Side-chain swaps in a minibinder for Trichoplax glutathione S-transferase omega

The target is glutathione S-transferase omega from Trichoplax.

Target sequence: MAQIQLLTKGSERPPKSSKVRLYGARFDTHSAGIRYVLRDKGIDFEDVYIHTFVKPEWYEDINPVGKIPCVEYGDEIVPETFVIYDYLEEKFPSKGSQQMDAYKRSMDRVFMVRCAEFLTPKIIDCMKNAKDNLASLEQALLKVNDILLKRGTHYFGGSSPNYVDYYLWSWVEVMPVMIGLHGVKLELDKEKYTTYLAWIDRMDKNEHVEKDRLERKVNFETRTEYLKSLLAGRPNPTIGL

Starting binder: MKEKAKEREEEIEEIQKYIVENNIGSLVLRGNSSSNSPYYKKLSEEEKKKVEKAYEVYKRLYELMDELEEIEEKLSQ

Here is the predicted structure of the unmutated complex.
């Protein structure tokens, strides 16, 4: 049985590996999206958990900014979530596919940047104050619905998910946890949000997402418990272990 | 020895109360993306400073918890 180990101040640096290595955290949304991509690409990777508050002394030698996620592969070290997605797409192209249209690649990237500007802040705002921010979040989700409807595909990636779907899902899947802290439930008009809700169902049942939940021992309950522990000044990254 | 443990417990409780009362956890989550997302990069310098200060509050909390654990281990010998 593999033990999940959290590396912290005083922990030894893991030995050099021939595998792709992800420095991340169990409950970190940015790390989760990267894991989904790694799994979807069939990459055998080493998952290294960094304690975000009391980091190992050597971690700044890897990433001077000291943040996660960060990917290491051989001598290549790639920080920055969005840069990591680009790196993985170029280093490990999907399905041996020859070519993504440059315009489509660019528009996927634009969409991700826009989601980080108009959507994810609103999810965070609802965690702080759901009653005052729920309407704004619903408007952001309607934009997401309409963008996918216009694409006319089951996923933002087309007939199957790509890194855009996994990035967006990493935030959307924690949204009910964040909103629920205030006893508020996000209830969307099924007719106006039909495309978005169908996408939610597909992503929730995605095999790589499900496998990650099992391996990380992360679900709605453990996410809720972790978030409550953080907000109460008792952050416990070992919840569920 | 017991007095030192009590001092740590009291400071821990004060910090936990501060975290709850000032929504420090929300600031950490807002800026602790642990990546330089476009959202974080667009924060004002004042906002970034608040995020970094919030991060230091949790770091101090863990330091105190470690110190308390060491004291309690010695007391249990």
């Amino acid at each position: 049985m593999a033990q999940i180990q959290l590396l912290t101040k005083g922990s030894e640096r893991p030995p050099k590996s021939s595998k792709v290595r992800l420095y991340g955290a169990r409950f970190d949304t940015h790390s989760a999206g990267i894991r989904y991509v790694l799994r979807d690409k069939g990459i055998d990777f080493e998952d290294v958990y960094i304690h975000t508050f009391v980091k190992p002394e050597w971690y700044e030698d890897i990433n001077p900014v000291g943040k996660i996620p960060c990917v290491e592969y051989g001598d290549e070290i790639v920080p920055e979530t969005f840069v990591i997605y680009d790196y993985l797409e170029e280093k490990f192209p999907s399905k041996g596919s020859q070519q993504m249209d440059a315009y489509k690649r660019s528009m996927d990237r634009v969409f991700m940047v826009r989601c980080a500007e108009f959507l994810t802040p609103k999810i965070i705002d609802c965690m702080k104050n759901a009653k005052d921010n729920l309407a704004s979040l619903e408007q952001a989700l309607l934009k997401v619905n309409d963008i996918l409807l216009k694409r006319g595909t089951h996923y933002f990636g087309g007939s199957s998910p790509n890194y855009v779907d996994y990035y967006l899902w990493s935030w959307v899947e924690v949204m009910p946890v964040m909103i629920g802290l205030h006893g508020v439930k996000l209830e969307l008009d099924k007719e106006k949000y039909t495309t978005y809700l169908a996408w939610i169902d597909r992503m929730d049942k995605n095999e790589h997402v499900e496998k990650d939940r099992l391996e990380r021992k992360v679900n709605f309950e453990t996410r809720t418990e972790y978030l409550k522990s953080l907000l109460a000044g008792r952050p416990n990254p070992t919840i569920g272990l | 020895m017991k007095e030192k443990a009590k001092e740590r417990e009291e400071e821990i409780e004060e910090i936990q109360k501060y975290i709850v009362e000032n929504n420090i956890g929300s600031l950490v989550l807002r800026g602790n993306s642990s990546s330089n997302s476009p959202y974080y990069k667009k924060l004002s310098e004042e906002e970034k400073k608040k995020v970094e200060k919030a991060y230091e509050v949790y770091k101090r909390l863990y330091e105190l918890m470690d110190e308390l654990e060491e004291i309690e281990e010695k007391l249990s010998q």

Every structure and every effect on binding described here comes from computation, not from experiment.

Problem 1. The starting binder is the first incumbent, the design to beat. Its loop residue Y39 rests against target P121, while M65 in helix 3 has no lasting contact. Is the mutant Y39->F/M65->V predicted to bind more tightly or more loosely?

Solution. Neither: predicted binding is about the same, and the incumbent stays. Binder F39 still meets target P121, and binder N36 picks up target T81. The tyrosine hydroxyl seems dispensable here.

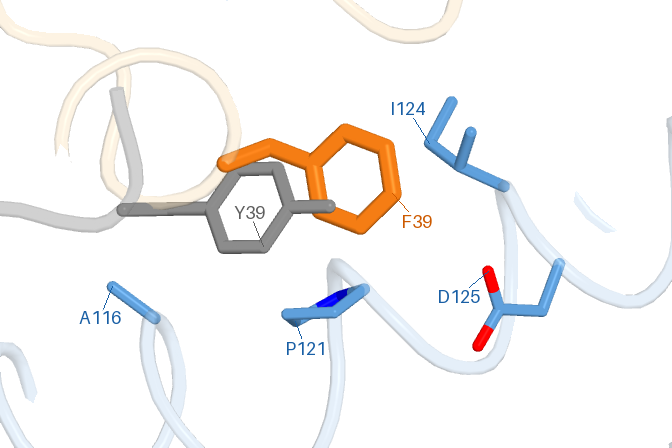
Binder Y39->F near target A116, P121, I124 and D125, with the old side chain gray, the new one orange and target residues blue. Here and below, any dashes link polar atoms that lie close in one sampled model; a bond that most other predictions lack is treated as absent in the text.

Problem 2. Binder Q16 in helix 1 lies against target G233 and R234, hydrogen bonding to the G233 backbone. Binder L29 in helix 2 nestles among target M127, L227 and L230. Is predicted binding up, down or flat after Q16->R/L29->P?

Solution. Far down, and the mutant cannot be placed reliably on the target. Proline may distort helix 2 while removing a hydrophobic anchor, though the arginine could also be responsible.

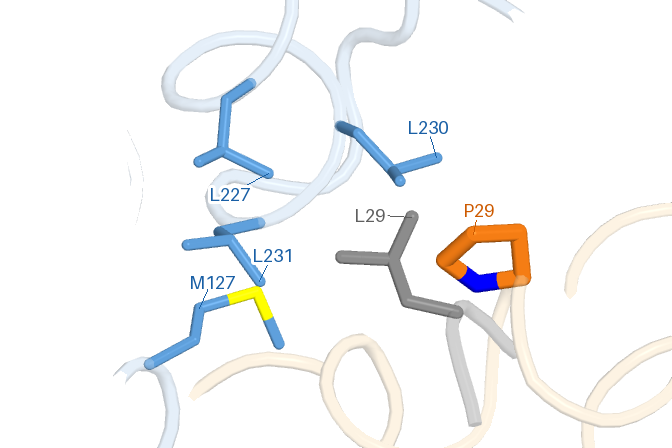
Binder L29->P, overlaid on the incumbent's pose, with target M127, L227, L230 and L231.

Problem 3. Q16->W/N36->Q replaces the binder glutamine that bonds to target G233 and lengthens a helix 2 residue that touches target E80. Does predicted binding improve on the incumbent's?

Solution. No, it declines sharply, and no dependable pose emerges. Tryptophan is bulky and lacks glutamine's amide, so it may fit the target loop poorly, but its effect cannot be separated from that of the other swap.

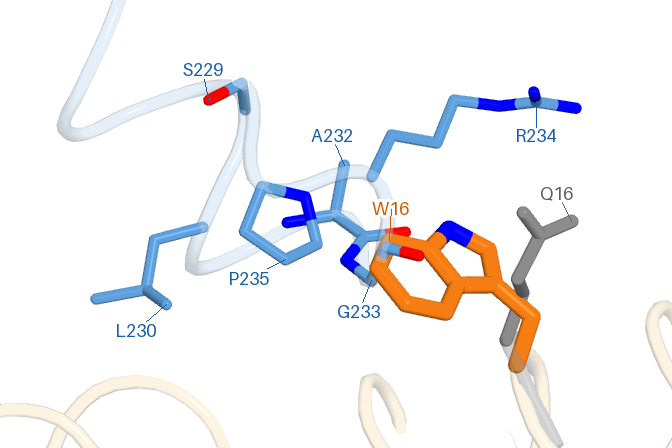
Binder Q16->W, overlaid on the incumbent's pose, beside target A232, G233, R234 and P235.

Problem 4. In helix 2, binder N32 grazes target D28, and binder S33 makes a backbone hydrogen bond with target H30. Is N32->S/S33->E expected to keep, gain or lose binding?

Solution. It is likely to gain, and this mutant becomes the incumbent. Binder S32 now makes the backbone bond to target H30, binder E33 lies against target I124 and W171, and binder P38 gains target E117. Glutamate's longer chain plausibly supplies nonpolar contact that serine could not reach, although neither swap is tested alone.

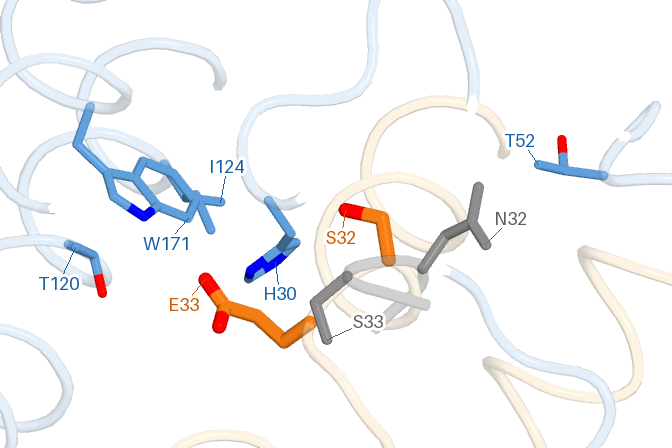
Binder N32->S/S33->E with target H30, I124 and W171.

Problem 5. Binder G25 in helix 2 brushes target L231, and binder Y55 in helix 3 leans on target F53. Should G25->Y/Y55->E bind more tightly or more loosely than the incumbent?

Solution. Much more loosely, by prediction, and its placement is uncertain. Glutamate is probably a poor substitute for a ring beside target F53, and tyrosine may crowd the space that glycine left open.

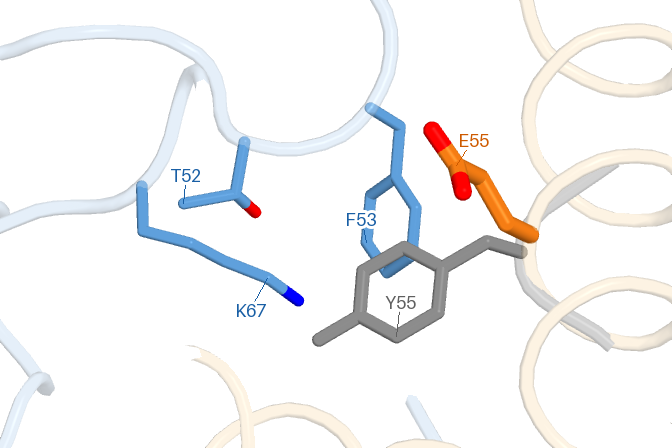
Binder Y55->E, overlaid on the incumbent's pose, with target T52, F53 and K67.

Problem 6. Q16->M/Y39->L puts nonpolar side chains where the binder hydrogen bonds to target G233 and touches target P121. Up, down or flat: where does computed binding go?

Solution. Steeply down, with no trustworthy pose. Methionine is close to glutamine in size but cannot donate a side-chain hydrogen bond, which suggests that shape alone is insufficient. Losing the ring at binder position 39 may also matter.

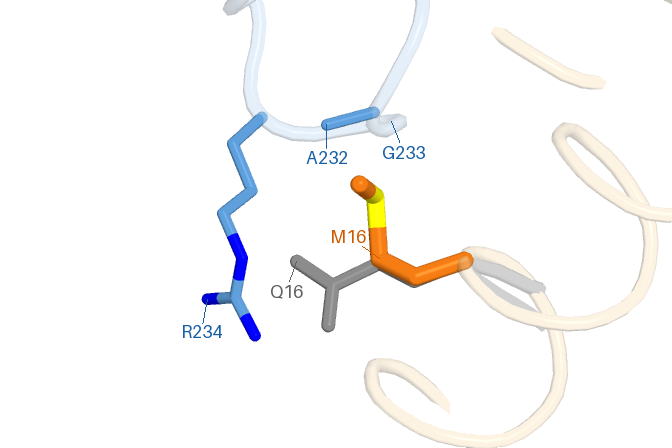
Binder Q16->M, overlaid on the incumbent's pose, with target A232, G233 and R234.

Problem 7. Q16->N/K59->I shortens the binder amide that reaches target G233 and replaces a helix 3 lysine that skims target F53 and V54. Is modelled binding improved?

Solution. No, it falls a long way. The binder shifts, its I59 settles against target F53, and its N16 only grazes target A232, G233 and R234, without the hydrogen bond. Every mutant at position 16 so far fits a need for both glutamine's amide and its reach, though each carries a second swap.

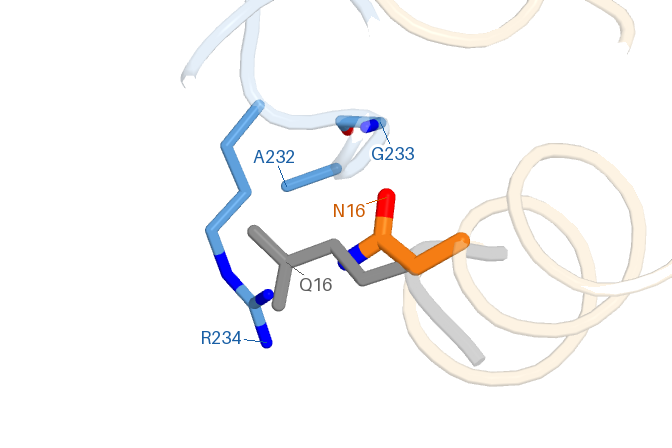
Binder Q16->N beside target A232, G233 and R234.

Problem 8. Binder L29 sits against target M127, L227 and L230, while binder S34 in the same helix lightly meets target H30 and E80. Would you expect L29->K/S34->A to keep, gain or lose binding?

Solution. It is expected to lose a great deal, and the binder finds no convincing position. Alanine usually suits a helix, so the likelier cause is lysine's charge entering a hydrophobic patch.

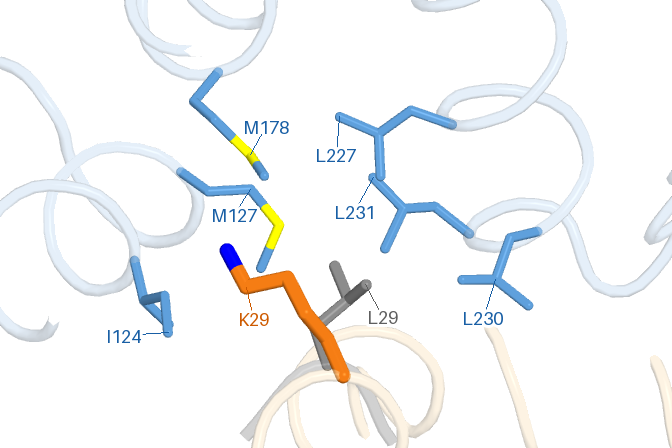
Binder L29->K, overlaid on the incumbent's pose, among target M127, M178, L227 and L230.

Problem 9. Binder S26 in helix 2 is in faint contact with target M127, K128 and L231. Binder Y62 in helix 3 covers target H51, F53, V54 and P235, and hydrogen bonds to the P235 backbone. Is S26->E/Y62->E predicted to bind more tightly or more loosely?

Solution. More tightly, in the model, so both swaps join the incumbent. Binder E26 lies against target K128, and binder E62 keeps target H51, F53 and V54 but gives up P235. Binder N36 gains target H30, and binder Y39 moves from target P121 to F82 and V113. Binder S32 loses its bond to target H30, and binder P38 leaves target E117. Attraction between glutamate and target K128 is a plausible benefit, but with so much rearranged, the contacts do not settle the cause.

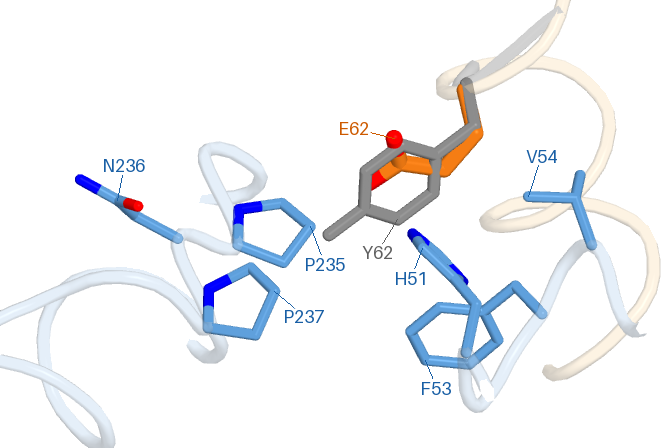
Binder Y62->E with target H51, F53, V54 and P235.

Problem 10. E26->Y/E62->M removes the binder's negative charges beside target K128 and beside target H51, F53 and V54. Is predicted binding up, down or flat?

Solution. Flat, so the incumbent stays. Binder Y26 touches target M127 and K128, while binder M62 meets target H51, V54 and P235. Binder L29 loses target L227, and binder R30 is no longer close to the like charge of target K128. Gains and losses may cancel, and the glutamates do not appear uniquely suited to these positions.

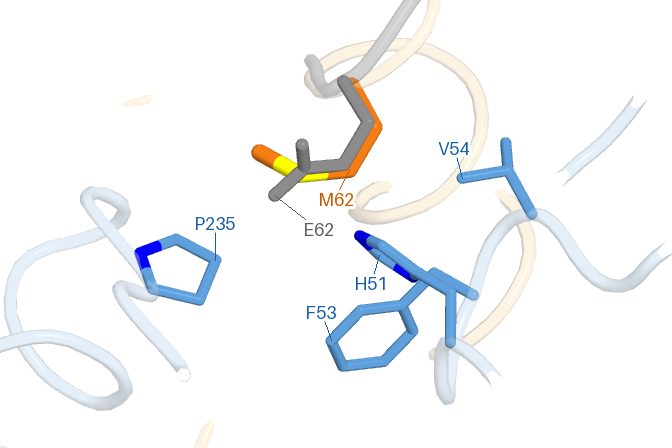
Binder E62->M with target H51, F53, V54 and P235.

Problem 11. In helix 2, binder I24 has no persistent target contact, and binder S35 just reaches target K67 and E80. Does I24->P/S35->N improve computed binding?

Solution. No, it declines greatly, and the pose is unresolved. The old contacts are too slight to explain this. Proline lacks the backbone NH used in helical hydrogen bonds, so it may disturb how helix 2 presents its other residues.

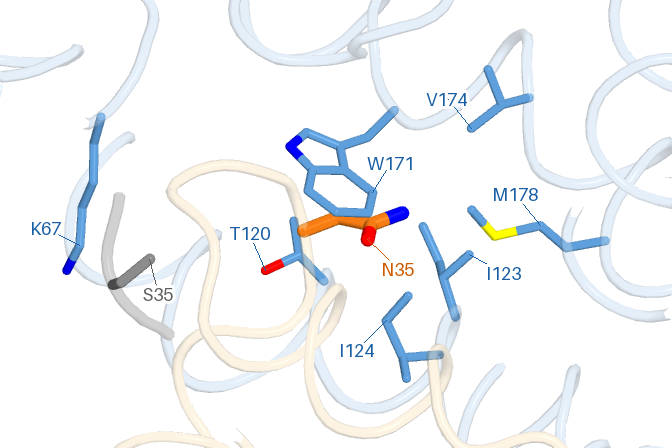
Binder S35->N, overlaid on the incumbent's pose, with target K67, I124 and W171.

Problem 12. Binder Y58 in helix 3 contacts target F53, L230 and P235 and hydrogen bonds to the L230 backbone. One turn along, binder E62 touches target H51, F53 and V54. Is Y58->F/E62->F likely to keep, gain or lose binding?

Solution. A large loss is predicted. The binder moves, bringing its F58 to target H182 and L231 and its F62 to target L181, K228 and L231. Binder Q16, L29 and E33 lose their packing against target G233, L227 and W171, respectively. The tyrosine hydroxyl may help fix the original pose, or the added ring at position 62 may favor another surface.

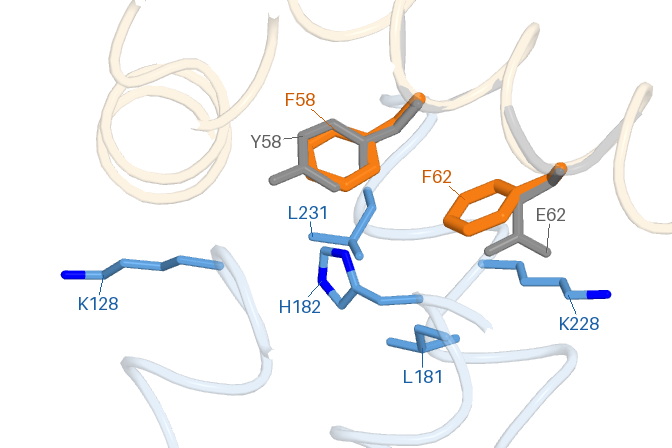
Binder Y58->F/E62->F, with the old binder overlaid on the new pose, near target L181, H182, K228 and L231.

Problem 13. E26->S/S35->P restores the binder's original serine beside target K128 and puts proline where serine grazes target K67 and E80. Should modelled binding be tighter or looser?

Solution. Far looser, with no reliable placement. Losing the attraction to target K128 could hurt, as could proline in helix 2. Earlier incumbents hold a pose with binder S26, so any harm from that serine probably depends on the surrounding sequence.

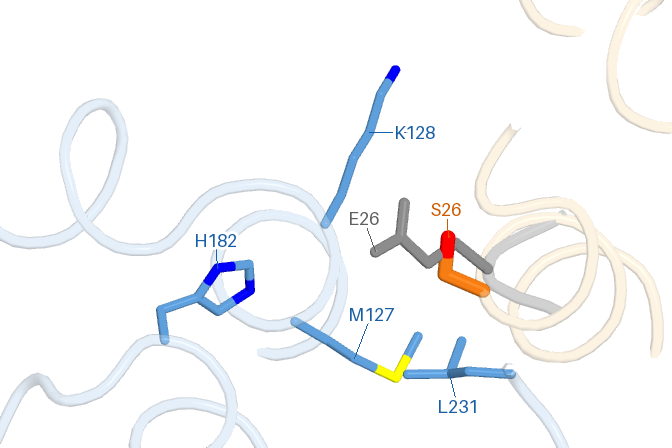
Binder E26->S with target M127, K128, H182 and L231.

Problem 14. Binder R30 in helix 2 rests on target I124, with its positive charge near that of target K128. Binder S35 lies at the edge of target K67 and E80. Up, down or flat: what is predicted for R30->M/S35->P?

Solution. Flat, and the incumbent holds. Binder M30 meets target K128, and binder P35 meets target K67. New hydrogen bonds join the binder G31 backbone to target K67 and binder S34 to target E80, while binder P38 gains target A116. In exchange, binder N36 loses target H30, and binder Y39 loses target F82 and V113. Proline at position 35 is thus tolerable in this pairing. Either it costs little, or relief of the charge repulsion offsets its cost.

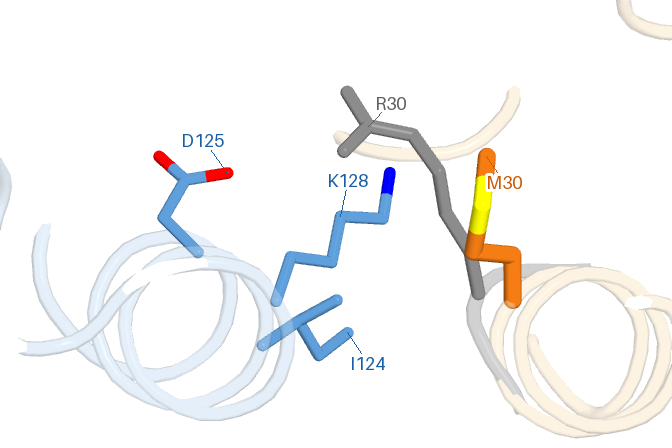
Binder R30->M near target I124, D125 and K128.

Problem 15. L29->A/Y55->Q trims the binder leucine that meets target M127, L227 and L230 and removes a ring that touches target F53. Is predicted binding better than the incumbent's?

Solution. No, it is much worse, and the model offers no firm pose. Both swaps take nonpolar surface away from hydrophobic parts of the target, so either or both could account for the drop.

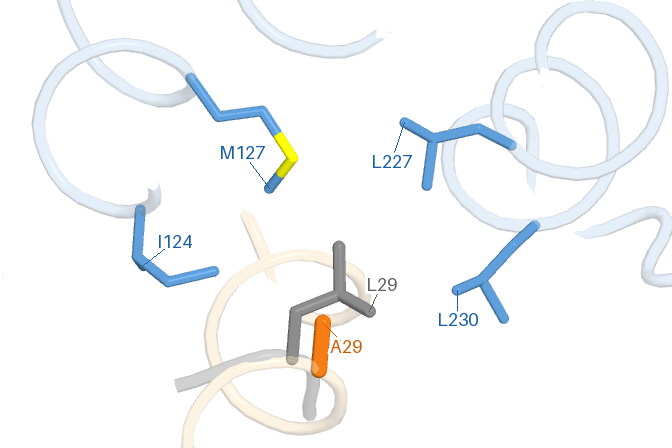
Binder L29->A, overlaid on the incumbent's pose, with target I124, M127, L227 and L230.

Problem 16. L29->Q/E62->K places an amide where the binder meets target M127, L227 and L230, and reverses the binder's charge beside target H51, F53 and V54. Is this mutant expected to keep, gain or lose binding?

Solution. It is expected to lose heavily, and where it sits is unclear. Proline, lysine, alanine and glutamine at binder position 29 all accompany large predicted losses, consistent with a need for a sizeable hydrophobic residue that suits a helix. The charge reversal may contribute too.

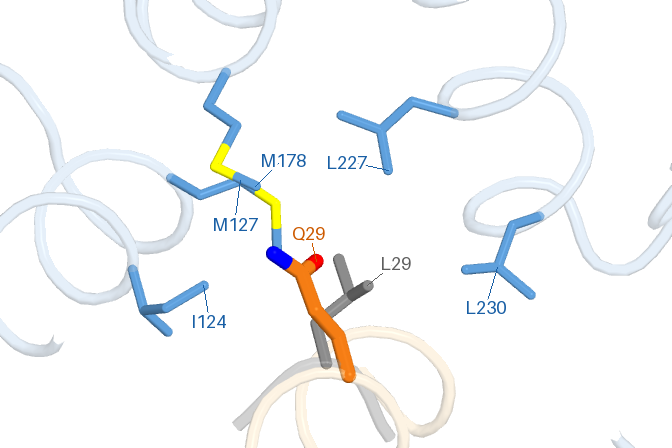
Binder L29->Q, overlaid on the incumbent's pose, among target M127, M178, L227 and L230.

The best design overall is the mutant from Problem 9. It carries S26->E/N32->S/S33->E/Y62->E, has a confidently modelled interface, and is predicted to bind far better than the starting binder.

Final binder: MKEKAKEREEEIEEIQKYIVENNIGELVLRGSESSNSPYYKKLSEEEKKKVEKAYEVYKRLEELMDELEEIEEKLSQ

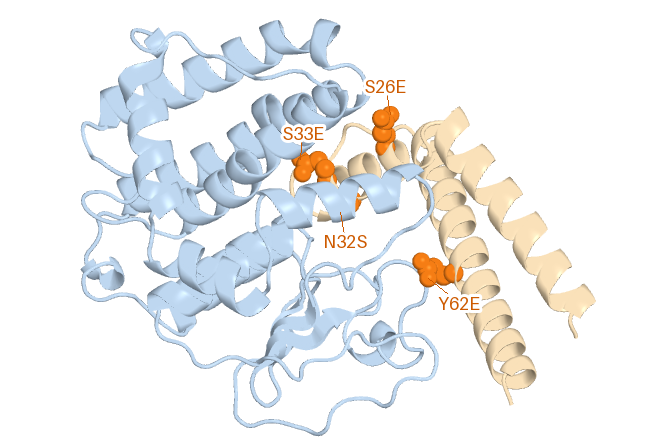
The whole final complex, with the target pale blue, the binder pale orange and side chains that differ from the start as orange spheres.

The predictions favor a binder that holds the target's L227 to P235 stretch with hydrophobic packing and hydrogen bonds to its backbone. Here that means glutamine at binder position 16 for target G233, leucine at 29 for target M127, L227 and L230, and tyrosine at 58 for the target L230 backbone. Binder Y55 and Y58 also offer rings to target F53. Because all swaps come in pairs, these preferences are inferences, best supported at positions 16 and 29.

Around those anchors, the predictions favor binder S32 together with E33, which reaches target W171. They also favor glutamates at binder positions 26 and 62, facing target K128 and the H51, F53 and V54 patch, although tyrosine at 26 with methionine at 62 does about as well. They argue against changing the length or chemistry of binder Q16, putting a small, polar or charged residue at 29, or replacing the ring at 55 with a polar chain. Proline at 24 or 29 and phenylalanines at both 58 and 62 also appear only in mutants with large predicted losses.